# A nanobody against LptE

The target is LptE from Betaproteobacteria, a lipoprotein that helps assemble lipopolysaccharide in the outer membrane. The site spans β-strands, helices and adjoining loops.

Target sequence: MSWSSRARLCALVVLTATLAACGFHLRGQATYVFSSVYVNVAGAPVFESELKRSLEGAGSAKLAPTAAAADVILNIPPIVDEKDVLSLSAGGSVREFSLLMRVGFRLHDKDGLDWLPPGEVVVRRSYTFNETEVLARDAEEQRLLREMQSDAIAQLIRRLQAAKRP

Starting nanobody sequence: EVQLVESGGGLVQPGGSLRLSCAASGFSFSSAYMSWVRQAPGKGLEWIGRISMLDYPQYNPSLKSLVTISRDNSKNTLYLQMNSLRAEDTATYYCARDPYGTYALDYWGQGTTVTVSS

The two are predicted to dock like this:
């Protein structure tokens, strides 16, 4: 009895320790397969600035000052956003809006080889408003748009972390 | 009452630069997409570009190297920066509201005239 019970207790202790160690090791670095990246964002300087900041904070890659100095080039064509009416009130005024943001991207080297399939990040949000509170509506819309931008950047960063050398 | 008033037009030499302004009132400027459109003498309307609620611009591909659109929501003002101007850029320049970003331009300014001549 005592030997089998001690063996079972030791096995539980070892299993618990290995699970804790595996959890620690599974938190590995947010790293990129490239050492440097040149970021080219068409006509969106705020988005570009936040994206650059996120790239430096997320992993092991450095921003290159020119495309010639970089391992890879991240091109983001003009960002598309839209605002759609989702529903109307009984009086015919707008009750709900949908906001959409599409961020296309291409990650390639100087030889034109893609390190990631070209893709698109899509972020959608909706909101309702009271037509009698215009200032509160505008403030909430602007806050939501900023959140959508941050979300798109976070999703793009995750896509870039999946890049592979061709 | 929606009002859009363009200003900053005038005579400029070829190769020069000019910034146009569009003062907006009577609507929530920050919640609208805004566009620039031009019309050369005796020609049809030519869309220049637009800017979104997050300041994401989109340009006519034939003009994108020559123009920059920006906005200042604290001043309810839309801007068009034009560089390396040529005689073919002589036109009346209009700002217009696109309330939903669908390229449906519902209100227009009176326009400001730009003349590019030596």
């Amino acid at each position: 009895m005592s030997w089998s019970s001690r063996a079972r207790l030791c096995a539980l202790v070892v299993l618990t320790a290995t699970l804790a160690a595996c959890g620690f090791h599974l938190r590995g670095q947010a790293t990129y397969v490239f050492s440097s990246v040149y970021v080219n964002v068409a006509g969106a300087p705020v988005f570009e600035s936040e994206l650059k900041r996120s790239l430096e904070g997320a992993g092991s890659a450095k921003l290159a000052p020119t495309a010639a100095a970089a391992d890879v080039i991240l091109n983001i064509p003009p960002i598309v956003d839209e605002k759609d009416v989702l529903s109307l009130s009984a009086g015919g005024s707008v009750r709900e809006f949908s906001l959409l943001m599409r961020v296309g991207f291409r990650l390639h080297d100087k030889d034109g080889l893609d390190w990631l399939p070209p893709g698109e990040v899509v972020v959608r949000r909706s909101y309702t408003f009271n037509e009698t509170e215009v200032l509160a509506r505008d403030a909430e819309e602007q806050r939501l748009l900023r959140e959508m931008q941050s979300d798109a950047i976070a999703q793009l960063i995750r896509r870039l972390q999946a890049a592979k050398r061709p | 009452e929606v009002q859009l008033v363009e200003s900053g037009g005038g005579l400029v030499q070829p190769g020069g630069s000019l910034r146009l302004s569009c003062a907006a009132s009577g609507f929530s400027f920050s919640s609208a997409y805004m566009s620039w459109v031009r019309q050369a003498p005796g020609k049809g309307l030519e869309w220049i570009g637009r800017i979104s609620m997050l300041d994401y611009p989109q340009y006519n591909p034939s003009l994108k190297s020559l123009v920059t659109i920006s906005r200042d929501n604290s001043k309810n003002t839309l801007y068009l920066q034009m560089n390396s101007l040529r005689a073919e850029d002589t036109a009346t320049y209009y700002c217009a509201r696109d309330p939903y970003g669908t390229y449906a331009l519902d209100y227009w300014g009176q326009g400001t005239t730009v003349t590019v001549s030596s």

Numbering runs sequentially along each chain, without an antibody scheme. All structures and outcomes here are computed predictions, unverified by experiment. Each mutant is built from and compared with the current lead, the best design so far, beginning with the starting nanobody. Swaps always refer to the binder.

## CDR2 and its neighbours

Binder L54 rests against target L145, and binder P57 against target G43. With L54E+P57S, would the binder hold on more firmly?

Prediction: No, far less firmly. The model finds no reliable placement. A charge beside a hydrophobic leucine is a plausible cause, but the two swaps cannot be separated here.

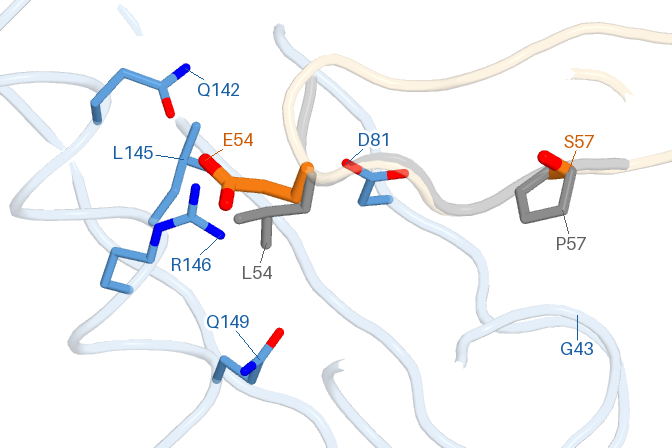
L54E+P57S laid onto the lead's pose, with old side chains gray, new ones orange and target residues, including G43 and L145, blue. Each close-up shows one of several predicted models, with close polar atoms joined by dashes; some don't hold up in repeat predictions, and the text doesn't count them.

Binder Y33 lies against target D81 and E82 and hydrogen-bonds to their backbones. What effect does Y33N have on affinity?

Prediction: Affinity decreases. No dependable bound arrangement emerges, so contacts cannot explain why asparagine suits this position poorly.

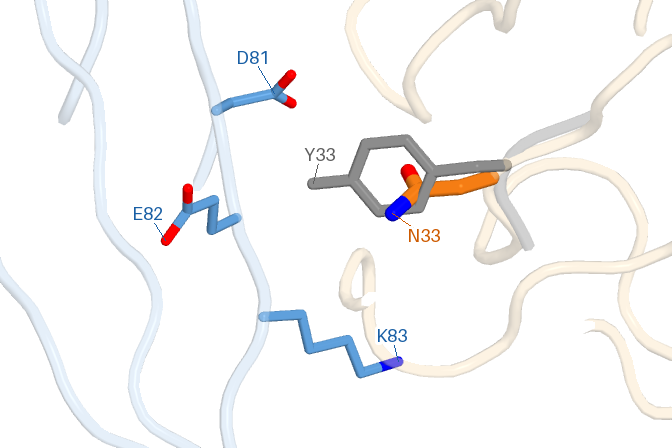
Y33N beside target D81, E82 and K83.

Binder P57 touches G43 in a target loop. How would you summarise the binding consequence of P57I?

Prediction: Greatly enhanced binding, making this the current lead. I57 forms a backbone-to-backbone hydrogen bond with target G43, perhaps because replacing proline frees the backbone and supplies an amide hydrogen. Elsewhere, binder R50 gains a salt bridge to target D81, binder Q58 meets target P78, and binder Y100 bonds backbone to backbone with target K83. Binder S52 loses its hydrogen bond to D81.

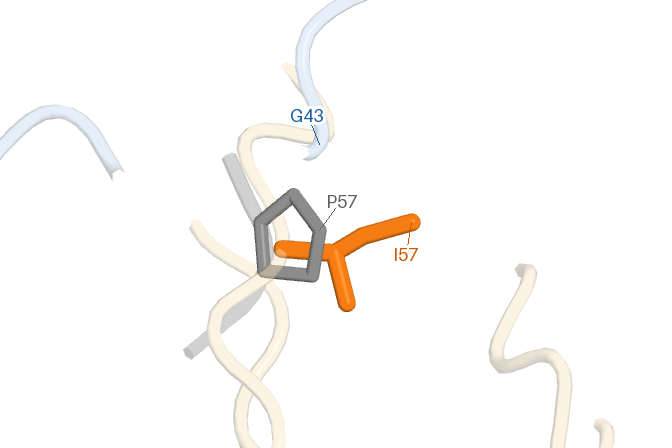
P57I beside target G43.

Binder R50 now pairs with target D81. Could you assess whether R50N makes a better or a worse binder?

Prediction: A worse binder. N50 makes no lasting contact. Short and neutral, it probably cannot replace the charge pairing that arginine provides in this lead.

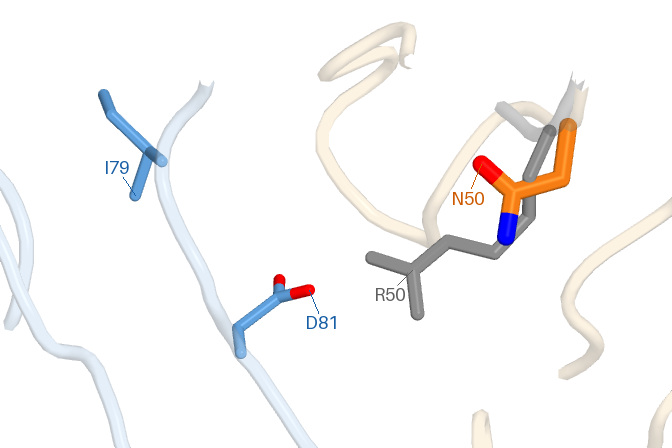
R50N beside target I79 and D81.

## The middle of CDR2, and CDR3

Binder D55 only grazes target G43, as binder T102 does target E82. Quick question: does D55N+T102K improve binding?

Prediction: Yes, binding goes up, and both swaps join the current lead. N55 remains peripheral, while K102 lies against target E82 and forms salt bridges with it and D84. Binder Y33 loses its hydrogen bond to target D81. Lysine plausibly complements this acidic strand, though neither swap is tested alone.

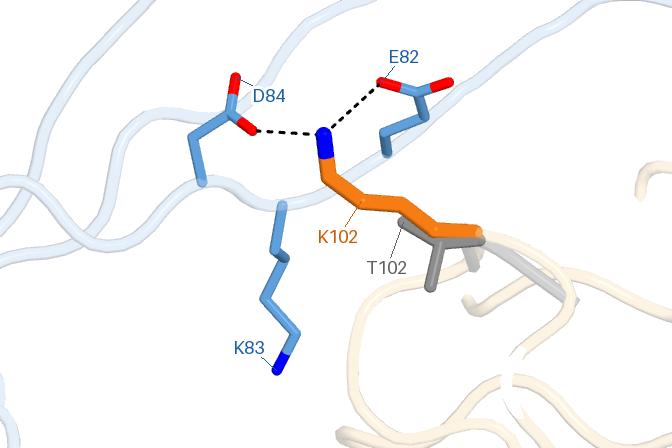
T102K beside target E82, K83 and D84.

Binder M53 nestles against target K83, E141 and L145, while binder I57 bonds to the backbone of target G43. Would M53W+I57L give a firmer hold?

Prediction: No, a much weaker one. W53 keeps target K83 and E141 but trades L145 for L99. L57 retains the backbone bond and presses against G43, while binder R50 loses a hydrogen bond to the backbone of target D81. Tryptophan's rigid bulk may fit poorly, although the leucine could contribute.

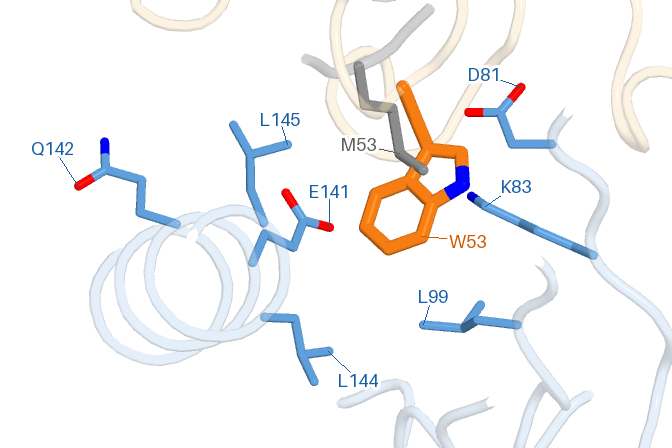
M53W among target K83, L99, E141 and L145.

Binder Y56 sits among target A44, F47, I79 and M101 and hydrogen-bonds to target Q149. How does Y56L affect affinity?

Prediction: Affinity decreases sharply. L56 reaches only target I79 and D81, and the neighbouring binder residues I57 and Q58 adjust their contacts. Leucine apparently cannot fill this hydrophobic pocket as the ring does, and it has no hydroxyl for Q149.

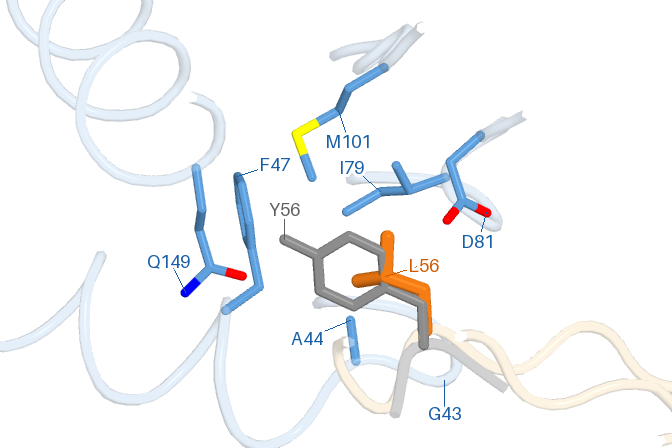
Y56L among target A44, F47, I79, M101 and Q149.

Binder L54 leans on target L145. In brief, what does L54D do to binding?

Prediction: Greatly reduced binding. The model cannot place the binder convincingly. Aspartate probably pays to shed water beside this nonpolar part of the helix, while also giving up leucine's packing.

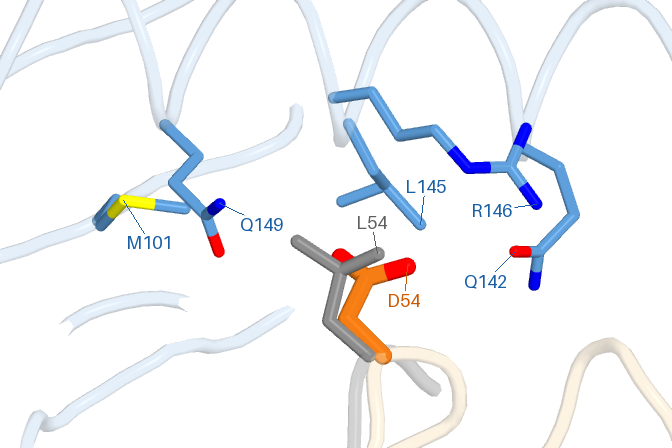
L54D laid onto the lead's pose, near target L145, R146 and Q149.

## CDR1 and CDR2 along the helix and strand

Binder S30 brushes target D138, E141 and Q142. Would you judge the S30K mutant a better or a worse binder?

Prediction: Neither; it stays comparable, and the current lead keeps S30. K30 rests against target D138 without a salt bridge, which may be why the added charge brings no clear benefit.

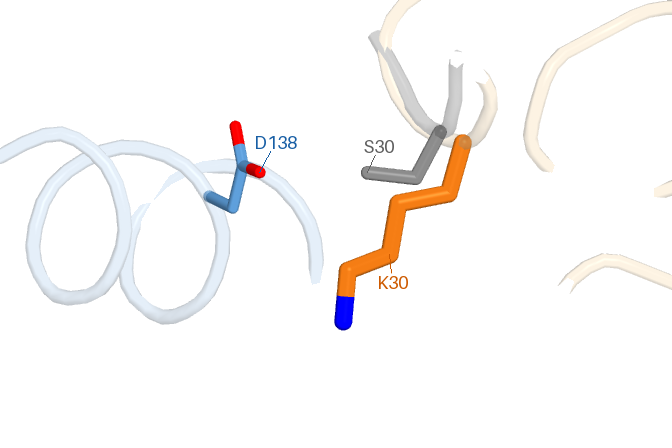
S30K beside target D138.

Binder Y33 contacts target D81 and E82, bonding to the latter's backbone, and binder M53 touches target K83, E141 and L145. Does Y33N+M53R bind better?

Prediction: No, it binds much worse. N33 scarcely reaches D81. R53 keeps L145 and forms a salt bridge with D81, but sits near the positive K83. Binder R50 loses its own bridge to D81, and binder S31 its bond to K83. Repulsion and competition for D81 may add to the cost of Y33N.

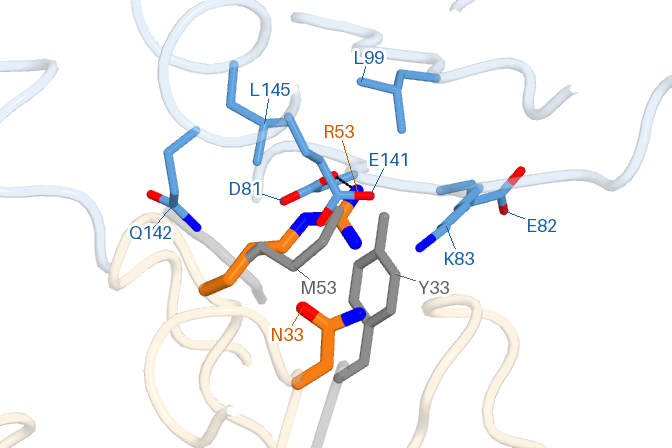
Y33N+M53R near target D81, E82, K83 and L145.

Binder S30 skims target D138, E141 and Q142, and binder L54 meets target L145. Would the binder hold on more firmly with S30R+L54N?

Prediction: No, far less firmly. No trustworthy pose results. Since lysine is tolerated at position 30 and aspartate is costly at 54, losing the hydrophobic leucine is the likelier cause, though this pair does not isolate it.

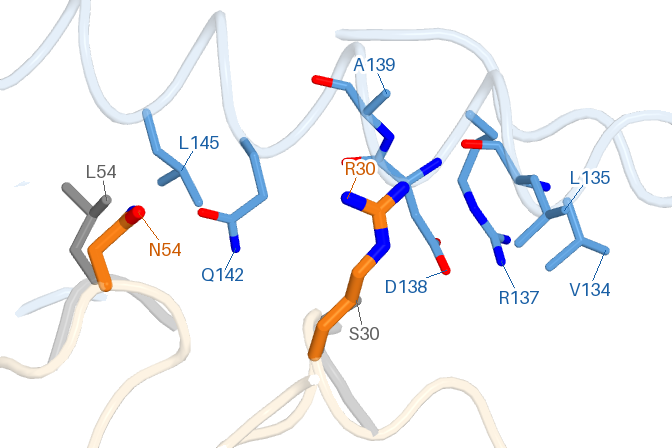
S30R+L54N laid onto the lead's pose, near target D138, Q142 and L145.

## CDR3 against the strands

Binder Y100 lies across target K83, V85 and F97 and shares a backbone hydrogen bond with K83. What is the effect of Y100E on affinity?

Prediction: Affinity decreases. E100 keeps the K83 contacts but loses V85 and F97 and comes near the negative target D84. Binder M53 also slips off K83. Lost hydrophobic packing and charge repulsion probably both matter.

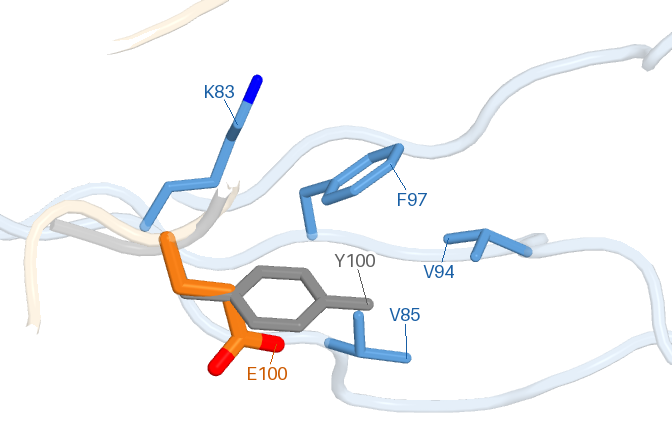
Y100E beside target K83, V85 and F97.

Next to binder Y100, which covers target K83, V85 and F97, binder G101 lightly touches target D81 and E82. How would you sum up binding for Y100D+G101N?

Prediction: Greatly reduced binding. D100 hardly reaches K83 and lacks the backbone bond. N101 bonds to the backbone of D81, but binder S31 and Y33 lose contacts along that target strand. Together the swaps seem to disturb how both loops sit.

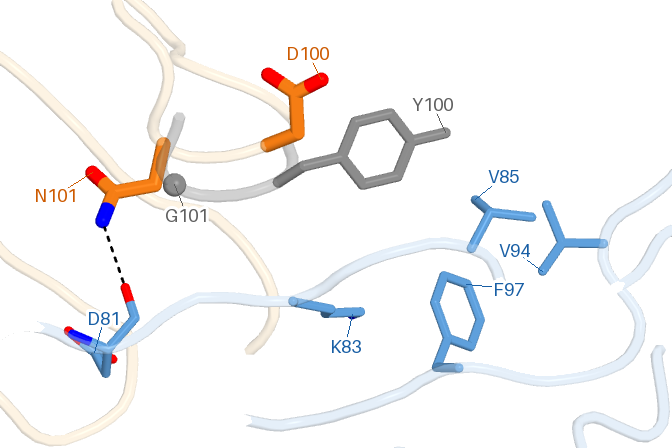
Y100D+G101N near target D81, K83, V85 and F97.

In the current lead, binder S52 hydrogen-bonds to target D81, while binder Y100 spans target K83, V85 and F97. Could you say whether S52R+Y100R makes a better or a worse binder?

Prediction: A much worse binder. Its placement is too uncertain to read contacts from. Arginine might crowd position 52 or substitute poorly for the ring at 100.

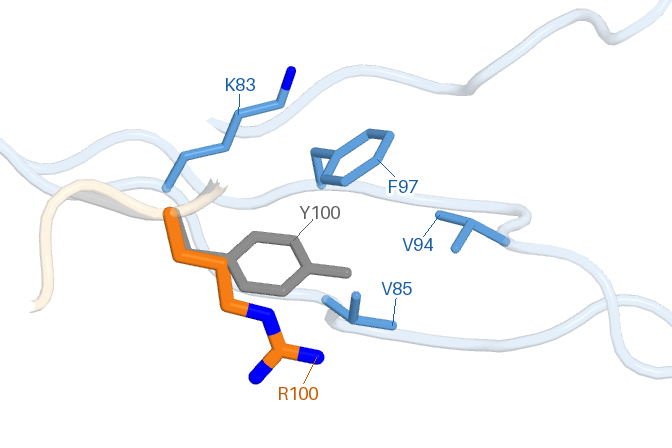
Y100R beside target K83, V85 and F97.

## CDR1 and its surroundings

Binder S31 hydrogen-bonds to target D138 and E141 and, through its backbone, to target K83. Quickly, does S31N improve binding?

Prediction: No, it binds worse. N31 rests against D138 and bonds to its backbone, as well as to target E141 and Q142, but the K83 link disappears. The smaller serine may be better at connecting helix and strand.

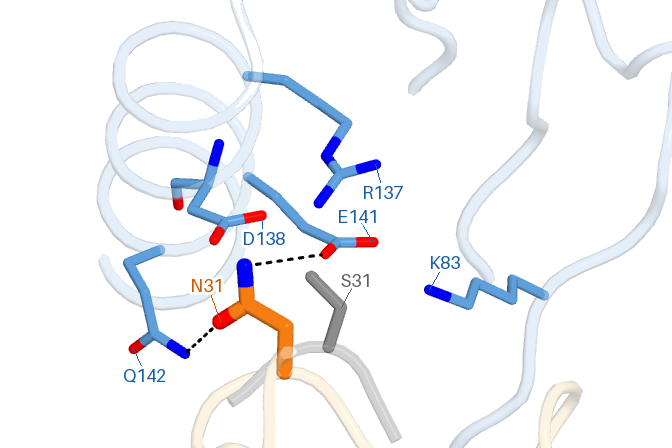
S31N among target K83, D138, E141 and Q142.

Binder Y33 lies over target D81 and E82 and bonds to the E82 backbone. Would Y33S hold the target more firmly?

Prediction: Yes, more firmly, and it becomes the current lead. S33 only grazes D81. Binder M53 leaves target L145, settles against D81 and E82, and bonds to D81 through its own backbone, while binder R50 loses its D81 bonds. Serine may leave room for CDR2 to repack in a way that neither tyrosine nor asparagine allows.

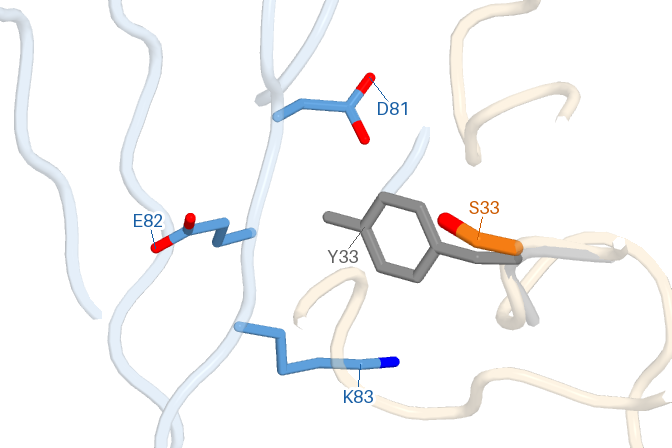
Y33S beside target D81, E82 and K83.

Binder S30 now bonds through its backbone to target Q142, and binder R50 scarcely meets target D81. How does S30T+R50Y affect affinity?

Prediction: Affinity decreases. T30 contacts target D138 without the Q142 bond, and Y50 merely brushes target I79. Losing that bond, or a positive charge near the acidic strand, could be responsible.

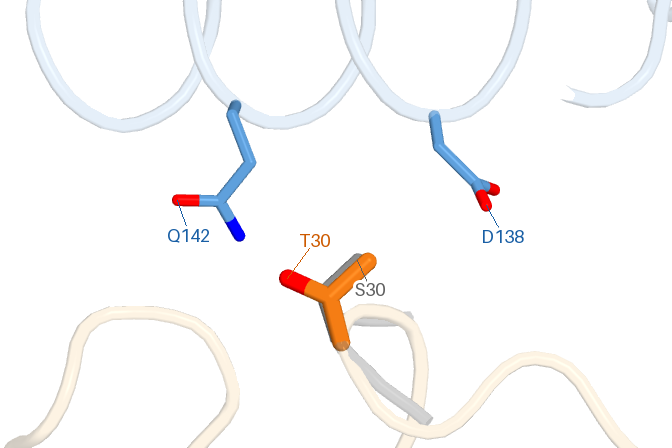
S30T beside target D138 and Q142.

## What LptE wants from a binder

The best design in the series carries Y33S+D55N+P57I+T102K. It is predicted to bind far better than the start, with a confidently modelled interface.

Final sequence: EVQLVESGGGLVQPGGSLRLSCAASGFSFSSASMSWVRQAPGKGLEWIGRISMLNYIQYNPSLKSLVTISRDNSKNTLYLQMNSLRAEDTATYYCARDPYGKYALDYWGQGTTVTVSS

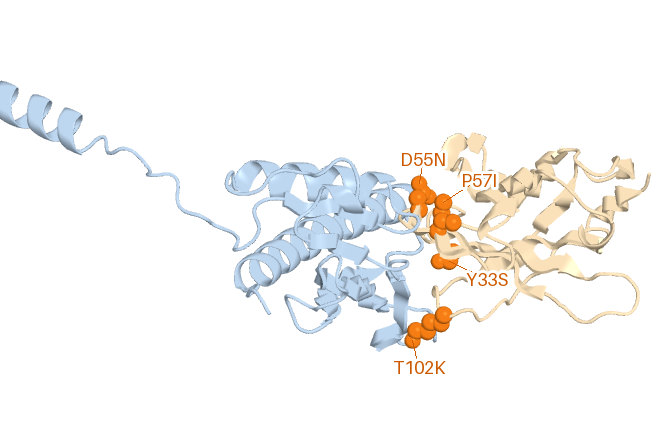
The final complex, with the target pale blue, the binder pale orange and side chains that differ from the start as orange spheres.

The predictions favor a hydrophobic CDR2: flexible M53 against target D81 to K83, L54 against target L145, and aromatic Y56 among target A44, I79 and M101, with a hydroxyl for Q149. At binder position 57, they prefer isoleucine, with its backbone bond to target G43, over proline.

In CDR3, they favor Y100 over target K83 and V85, and K102, tested only alongside N55, beside target E82 and D84. Small serines suit binder positions 31 and 33, and binder S52 supplies a hydrogen bond to target D81. Binder R50 is worth retaining, though its salt bridge is absent from the final model.

The predictions disfavor acidic residues at binder positions 54 and 100, leucine at 56, and asparagine at 31, 33 or 50. Arginine at 52, 53 or 100 and tryptophan at 53 also look risky, though that evidence comes only from paired swaps.